Side-chain swaps in a minibinder against methionine-tRNA ligase

The target is bacterial methionine-tRNA ligase, possibly just one domain of it. Its site consists mostly of strands and loops, with both hydrophobic and charged residues.

Target sequence: MGSTDADGALLDFERVDVRVGTVARCEAFPEGRYSTHVLWIDLGAELGRMKSLARLVHYGDPSALVGRQVLCLVGLEPRQIGSHTSQVLTLAVPDANGDAVLVVPDPNAAGGDVPAGGRLF

Starting binder, a helical protein of 92 residues: SVRERLERNVEYRREAVRLLEERGELEEFQRVNDRMMDSTDPEEQRRIVEEHSSDPEPSGGLLGARLGLAQNKGDYEAQEEILKEFIERLRQ

Backbone model:
């Protein structure tokens, strides 16, 4: 009898590929029906730069996102949204109104940025 | 799957970056690759590739342009083919 000796939730988590990226460029996406921003995200030398379209209503100044680190789910089917191809999902949690708040590395723990491309564990 | 294709891309890109660094071409590759990824104009994208088409081979600039065009489209198969071709040329 085959039995898994690992928790199914842990196995599912290990299959999910979430990486730290640094926002290299960000633009407003006013033509979007849902998304509000286009993010170009550096995911380190091995993954390169990828695009993410996201709804970020709290982040009204796109330039303020440049240089900040975010978490991204990678390995997704590319999706065409307007004239852009969205390749990764920028991770967020909802605030009280259901609006996205970005998930980021703890700025207090590392004394600065962490390496881009690092995998969530 | 797309995830498996991405994983192979990571492996090939790691090797290409190592080879580019050994040849002093990594900065040129990164500069051109970023320029291509940042472009939203198909005519500019074609021009960037054309600008590097006469580079002495193997070229970090040409790789950056061609790879960036495939990256911009999210085309993992094209990226893999481009990276393999580059690596094979350098191993000869």
């Amino acid at each position: 009898m085959g039995s898994t000796d690992a928790d199914g939730a842990l196995l599912d988590f290990e299959r999910v590929d979430v990486r730290v990226g640094t926002v290299a460029r960000c633009e407003a996406f006013p033509e979007g029906r849902y998304s509000t921003h286009v993010l170009w995200i550096d995911l380190g030398a091995e993954l390169g730069r990828m695009k993410s379209l996201a709804r970020l209503v709290h982040y009204g100044d796109p330039s303020a996102l440049v240089g900040r680190q975010v978490l991204c789910l990678v390995g997704l089917e590319p999706r065409q949204i307007g004239s852009h191809t969205s390749q990764v999902l920028t991770l967020a949690v909802p605030d009280a109104n259901g609006d996205a708040v970005l998930v980021v590395p703890d700025p207090n723990a590392a004394g600065g940025d962490v390496p881009a491309g690092g995998r969530l564990f | 799957s797309v995830r498996e294709r991405l994983e192979r891309n990571v492996e090939y890109r790691r090797e290409a970056v190592r080879l580019l660094e050994e040849r002093g071409e990594l900065e040129e590759f990164q500069r051109v690759n970023d320029r291509m990824m940042d472009s939203t104009d198909p005519e500019e994208q074609r021009r960037i590739v054309e600008e590097h088409s006469s580079d002495p081979e193997p070229s970090g600039g040409l790789l950056g342009a061609r790879l960036g065009l495939a990256q911009n489209k999210g085309d993992y198969e094209a990226q893999e083919e481009i990276l393999k071709e580059f690596i094979e040329r350098l191993r000869q």

All structures and binding effects here come from computation rather than experiment. Each design makes swaps in the template, the best binder so far. Target residues are marked as such; all others are the binder's.

1. Q: Is L6F worth synthesizing if my goal is tighter binding? A: Yes, likely worth it; predicted binding improves. In helix 1, L6 touches target L47 and V74, while F6 also reaches target M50 and G75. The larger ring probably covers this hydrophobic patch more fully. This design becomes the template.

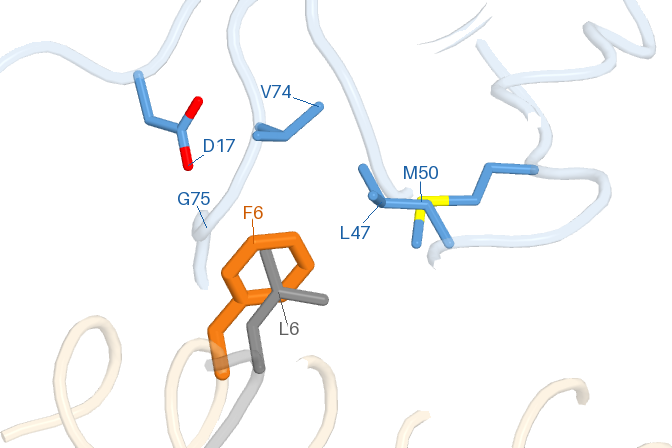
L6F, with the old side chain gray, the new one orange, and target L47, M50, V74 and G75 blue. Only one of the repeated predictions is pictured each time, with dashes for its possible hydrogen bonds; only those that persist from model to model count as bonds in the text.

2. Q: Is binding lost with F6E/G64A/L67A? A: Yes, predicted binding declines sharply. E6 keeps target G75 but loses target L47, M50 and V74, plausibly because a charge suits them poorly. Positions 64 and 67 in helix 4 make no lasting target contact before or after, though they could matter indirectly.

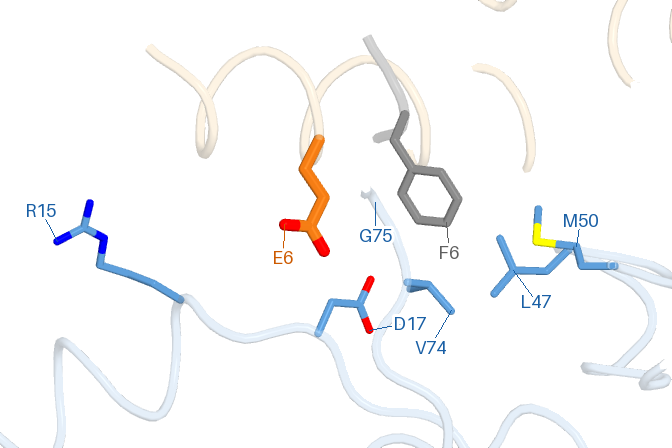
F6E with target L47, M50, V74 and G75.

3. Q: Does Q30Y/D38I/Q71N bring about stronger binding than the template's? A: No, modelled binding weakens greatly. In helix 2, I38 rests against target R25 but lacks D38's backbone hydrogen bond to it and salt bridge to target R49. Y30 gains a hydrogen bond to the target A45 backbone, and N71 adds bonds to target R49 and Q87. The lost charge pair is a possible cause, though no swap is isolated.

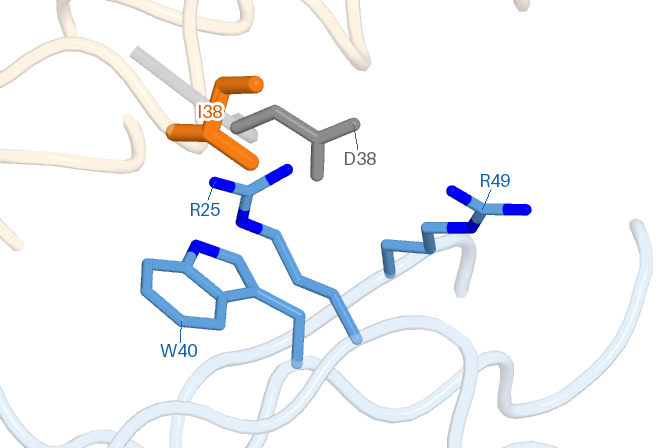
D38I with target R25, W40 and R49.

4. Q: Is T40D deleterious to binding of the target? A: No, it is predicted to be neutral. Loop residue T40 only grazes the target, whereas D40 forms salt bridges with target R25 and K51. These may just repay the cost of pulling water off the charges. The swap is not kept.

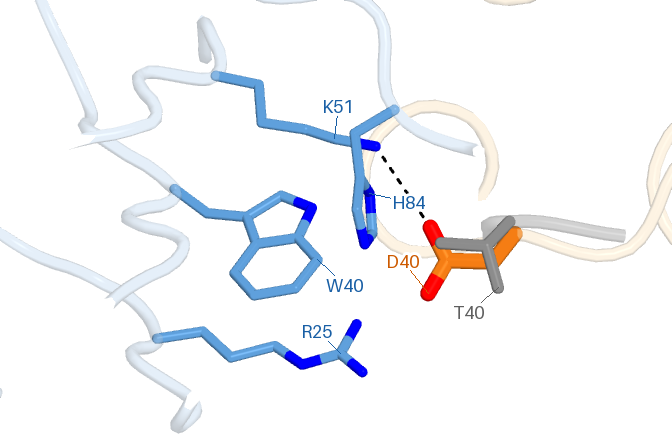
T40D with target R25, W40, K51 and H84.

5. Q: Would R5H hurt how this binder sticks to the target? A: No, no real effect is expected. Histidine gives up the salt bridge from R5 in helix 1 to target E77, suggesting that this pair contributes little. The template keeps R5.

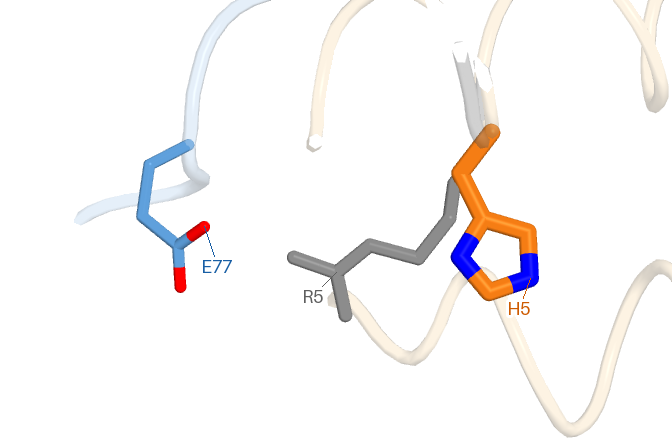
R5H with target E77.

6. Q: Is F6Y/R14Y/D38E worth synthesizing for tighter binding? A: No, it is predicted to bind far worse. Y6 hydrogen-bonds to target D17 but leaves target L47 and M50, so its hydroxyl may draw the ring off the patch. Y14 touches target E46 without R14's salt bridge. E38 pairs with target R25 and R49 but loses the backbone bond to the former. Any of these could contribute.

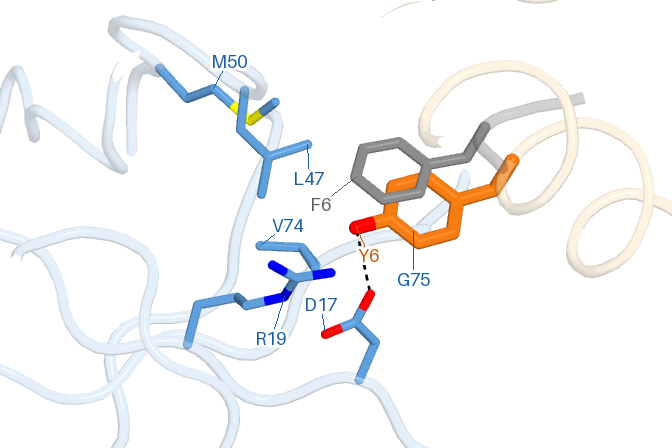
F6Y with target D17, L47, M50 and V74.

7. Q: Is binding lost with V2E/F6L/V10I? A: Yes, computed binding declines. Returning to L6 undoes the earlier helpful swap and forfeits its contact with target L47 and M50. Also in helix 1, E2 puts a negative charge beside target E77, which may repel it, while I10 adds contact with target E46.

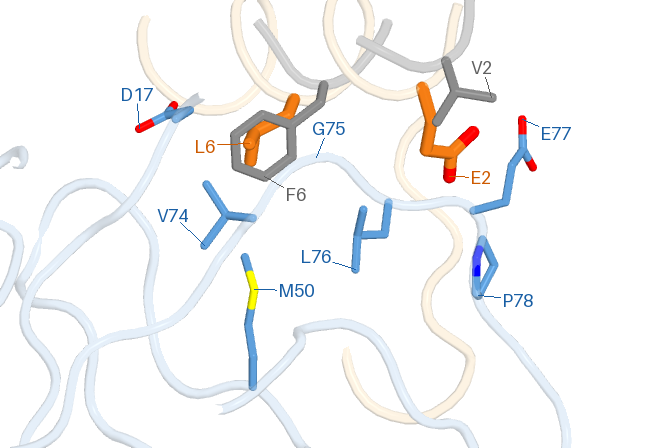
F6L and V2E with target M50, V74, G75 and E77.

8. Q: Does V2G/D38Q/G74E bring about stronger binding than the template's? A: No, predicted binding is far weaker. In the template, V2 lies against target L76 and E77, D38 pairs with target R49, and loop residue G74 skims target P78 and T85. This design cannot be placed reliably on the target, so contacts cannot explain the result.

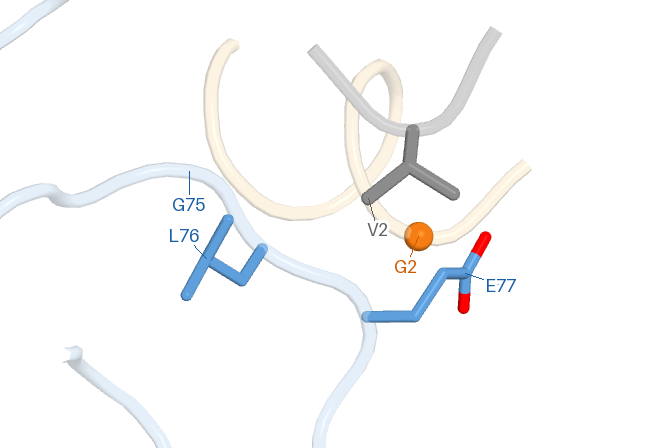
V2G with target G75, L76 and E77.

9. Q: Is R13Y deleterious to binding? A: Yes, it is predicted to be severely so. From helix 1, R13 lies along target E46 and L47 and hydrogen-bonds to the target A45 backbone. Y13 still touches this loop, extending to target G48, but makes no such bond. Arginine's flexible reach and positive charge probably suit the acidic loop better than a rigid, neutral ring.

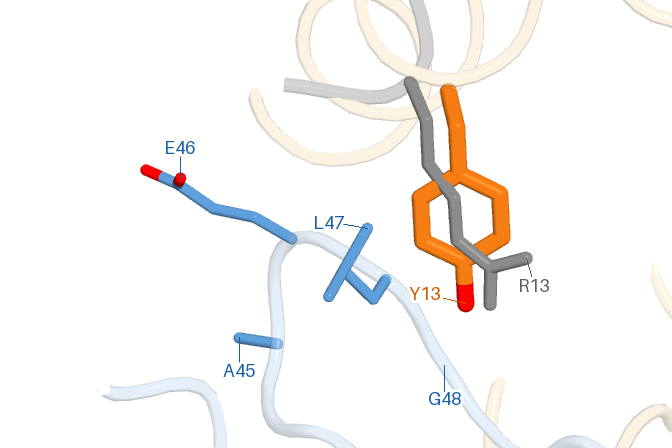
R13Y with target A45, E46, L47 and G48.

10. Q: Would F6Q/R14K/Y76R hurt how the binder sticks? A: Yes, it's predicted to hurt badly. Polar Q6 retains only target G75, and K14 lacks the salt bridge to target E46. In helix 5, R76 keeps the bond to the target L76 backbone but loses target P78. Reduced hydrophobic contact is a likely contributor.

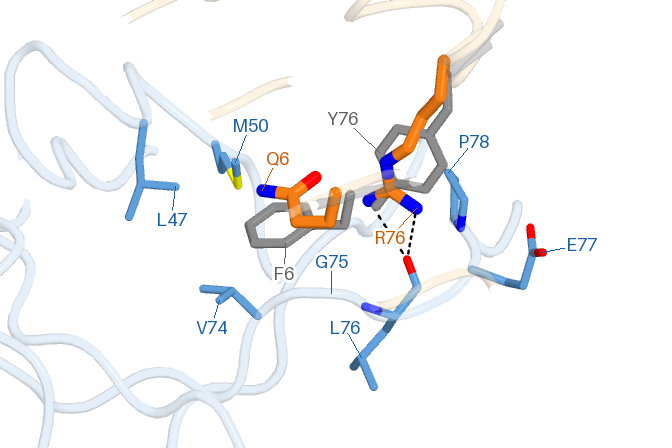
F6Q and Y76R with target L47, M50, V74, L76 and P78.

11. Q: Is R3K worth synthesizing if I want tighter binding? A: Probably not; computed binding looks unchanged. K3 in helix 1 keeps the hydrogen bond to the target R15 backbone, shedding both the packing and the like-charge encounter with that residue. These effects may cancel. R3 stays.

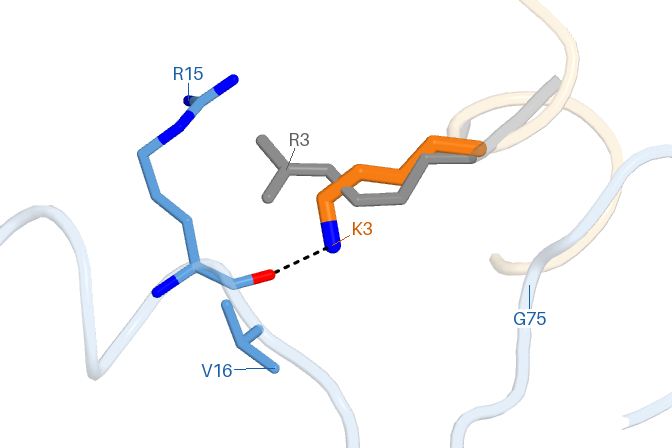
R3K with target R15, V16 and G75.

12. Q: Is binding lost with R13N/R14K/D34E? A: Yes, modelled binding falls steeply. N13 bonds to the backbone of target E46 instead of target A45 and no longer lies along the loop. K14 and E34 preserve the salt bridges to target E46 and R49, respectively. Given design 9, losing R13 is the leading suspect.

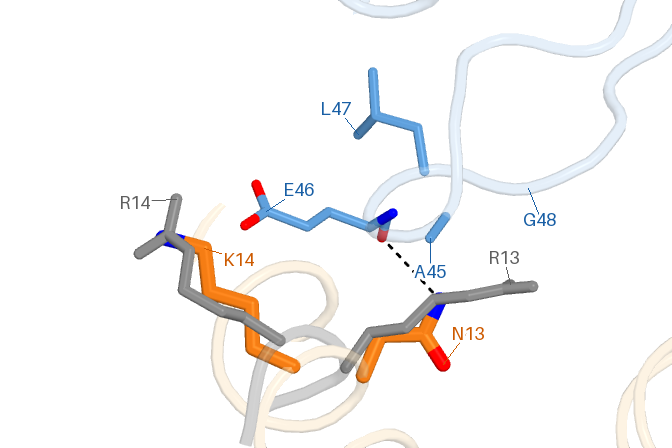
R13N and R14K with target A45, E46 and L47.

13. Q: Does D34N/M37I/Y76F bring about stronger binding than the template's? A: Yes, stronger binding is predicted. In helix 2, N34 still touches target R49, giving up that salt bridge but perhaps relieving repulsion from target D42. I37 keeps M37's backbone bond to target W40 and contact with target R49. F76 stays against target P78 without bonding to target L76. Elsewhere, Q71 gains hydrogen bonds to target R49 and Q87, while R13 loses its bond to target A45. No single swap can be credited, and all three enter the template.

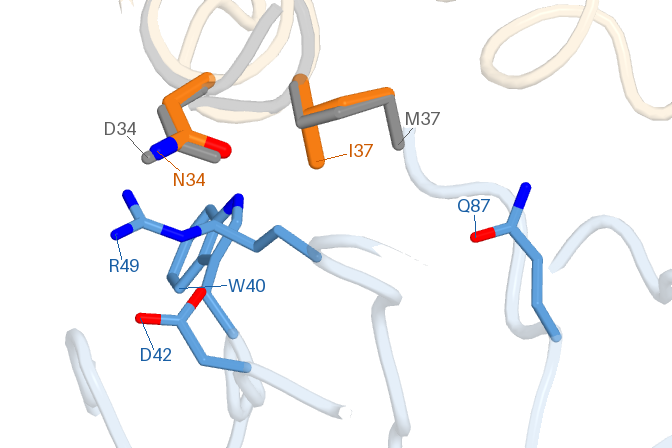
M37I and D34N with target W40, D42, R49 and Q87.

14. Q: Is F6E/N72H/F76V deleterious to binding? A: Yes, a large loss is predicted. E6 abandons target L47 and V74 and scarcely reaches target G75. H72 keeps the backbone bond to target T85, and V76 still meets target P78. As in design 2, a charge at the hydrophobic patch is the likeliest cause.

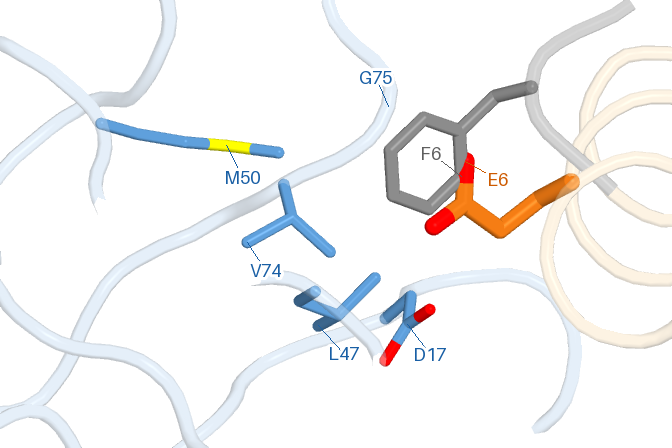
F6E with target L47, M50, V74 and G75.

15. Q: Would S54D/N72Q/F76Y hurt how the binder sticks? A: No, the prediction shows no real effect. Loop position 54 has no persistent target contact either way. Q72 adds a hydrogen bond to target K51, and Y76 one to the target L76 backbone, perhaps merely replacing bonds to water. The template stands.

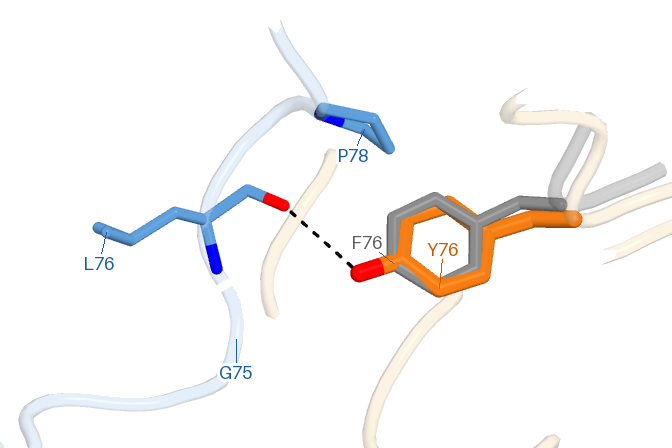
F76Y with target G75, L76 and P78.

16. Q: Is F76Y alone worth synthesizing for tighter binding? A: Probably not; predicted binding is about the same, so F76 stays. Both rings touch target P78, and the hydroxyl restores the bond to target L76 without evident benefit. The gain in design 13 therefore probably comes from D34N, M37I or both.

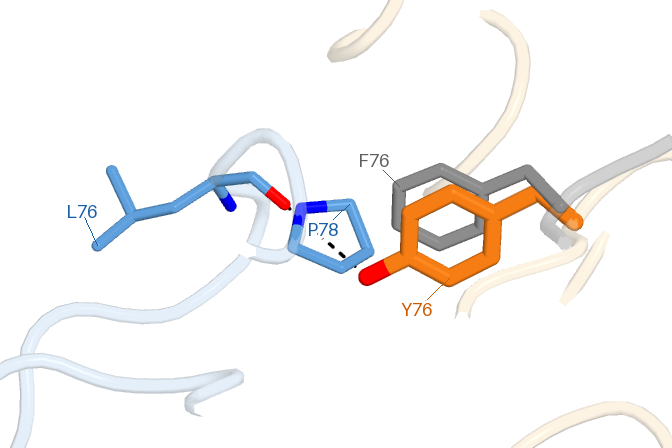
F76Y with target L76 and P78.

The best binder is design 13, which carries L6F/D34N/M37I/Y76F and is predicted to bind far better than the start.

Final sequence: SVRERFERNVEYRREAVRLLEERGELEEFQRVNNRMIDSTDPEEQRRIVEEHSSDPEPSGGLLGARLGLAQNKGDFEAQEEILKEFIERLRQ

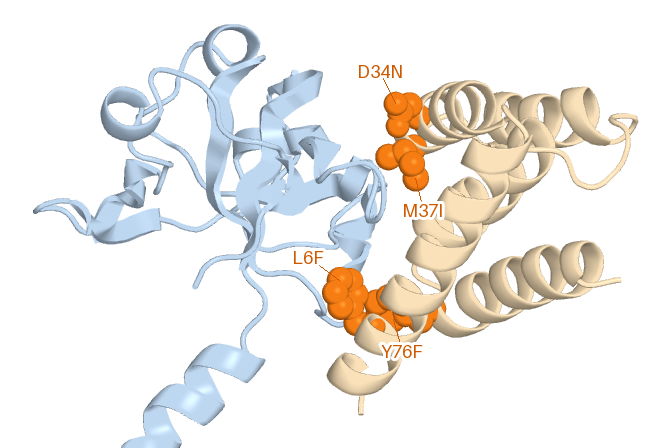
The whole final complex, with the target pale blue, the binder pale orange and side chains that differ from the start as orange spheres.

The predictions favor an interface carried by helices 1 and 2. The clearest preferences are phenylalanine at position 6, against target L47, V74 and G75, and arginine at 13, along the loop around target E46. Neutral N34 and hydrophobic I37 are favored as a pair beside target R49. With support only from combined swaps, the predictions also favor keeping V2 near target L76, positive R14 at target E46, negative D38 at target R49 and polar Q71 at target Q87. Either phenylalanine or tyrosine serves at 76, against target P78.

The predictions argue against smaller or polar side chains at 6, replacing R13, and possibly acids beside target D42 or E77. Extra salt bridges or hydrogen bonds from positions 40, 72 and 76 bring no predicted gain.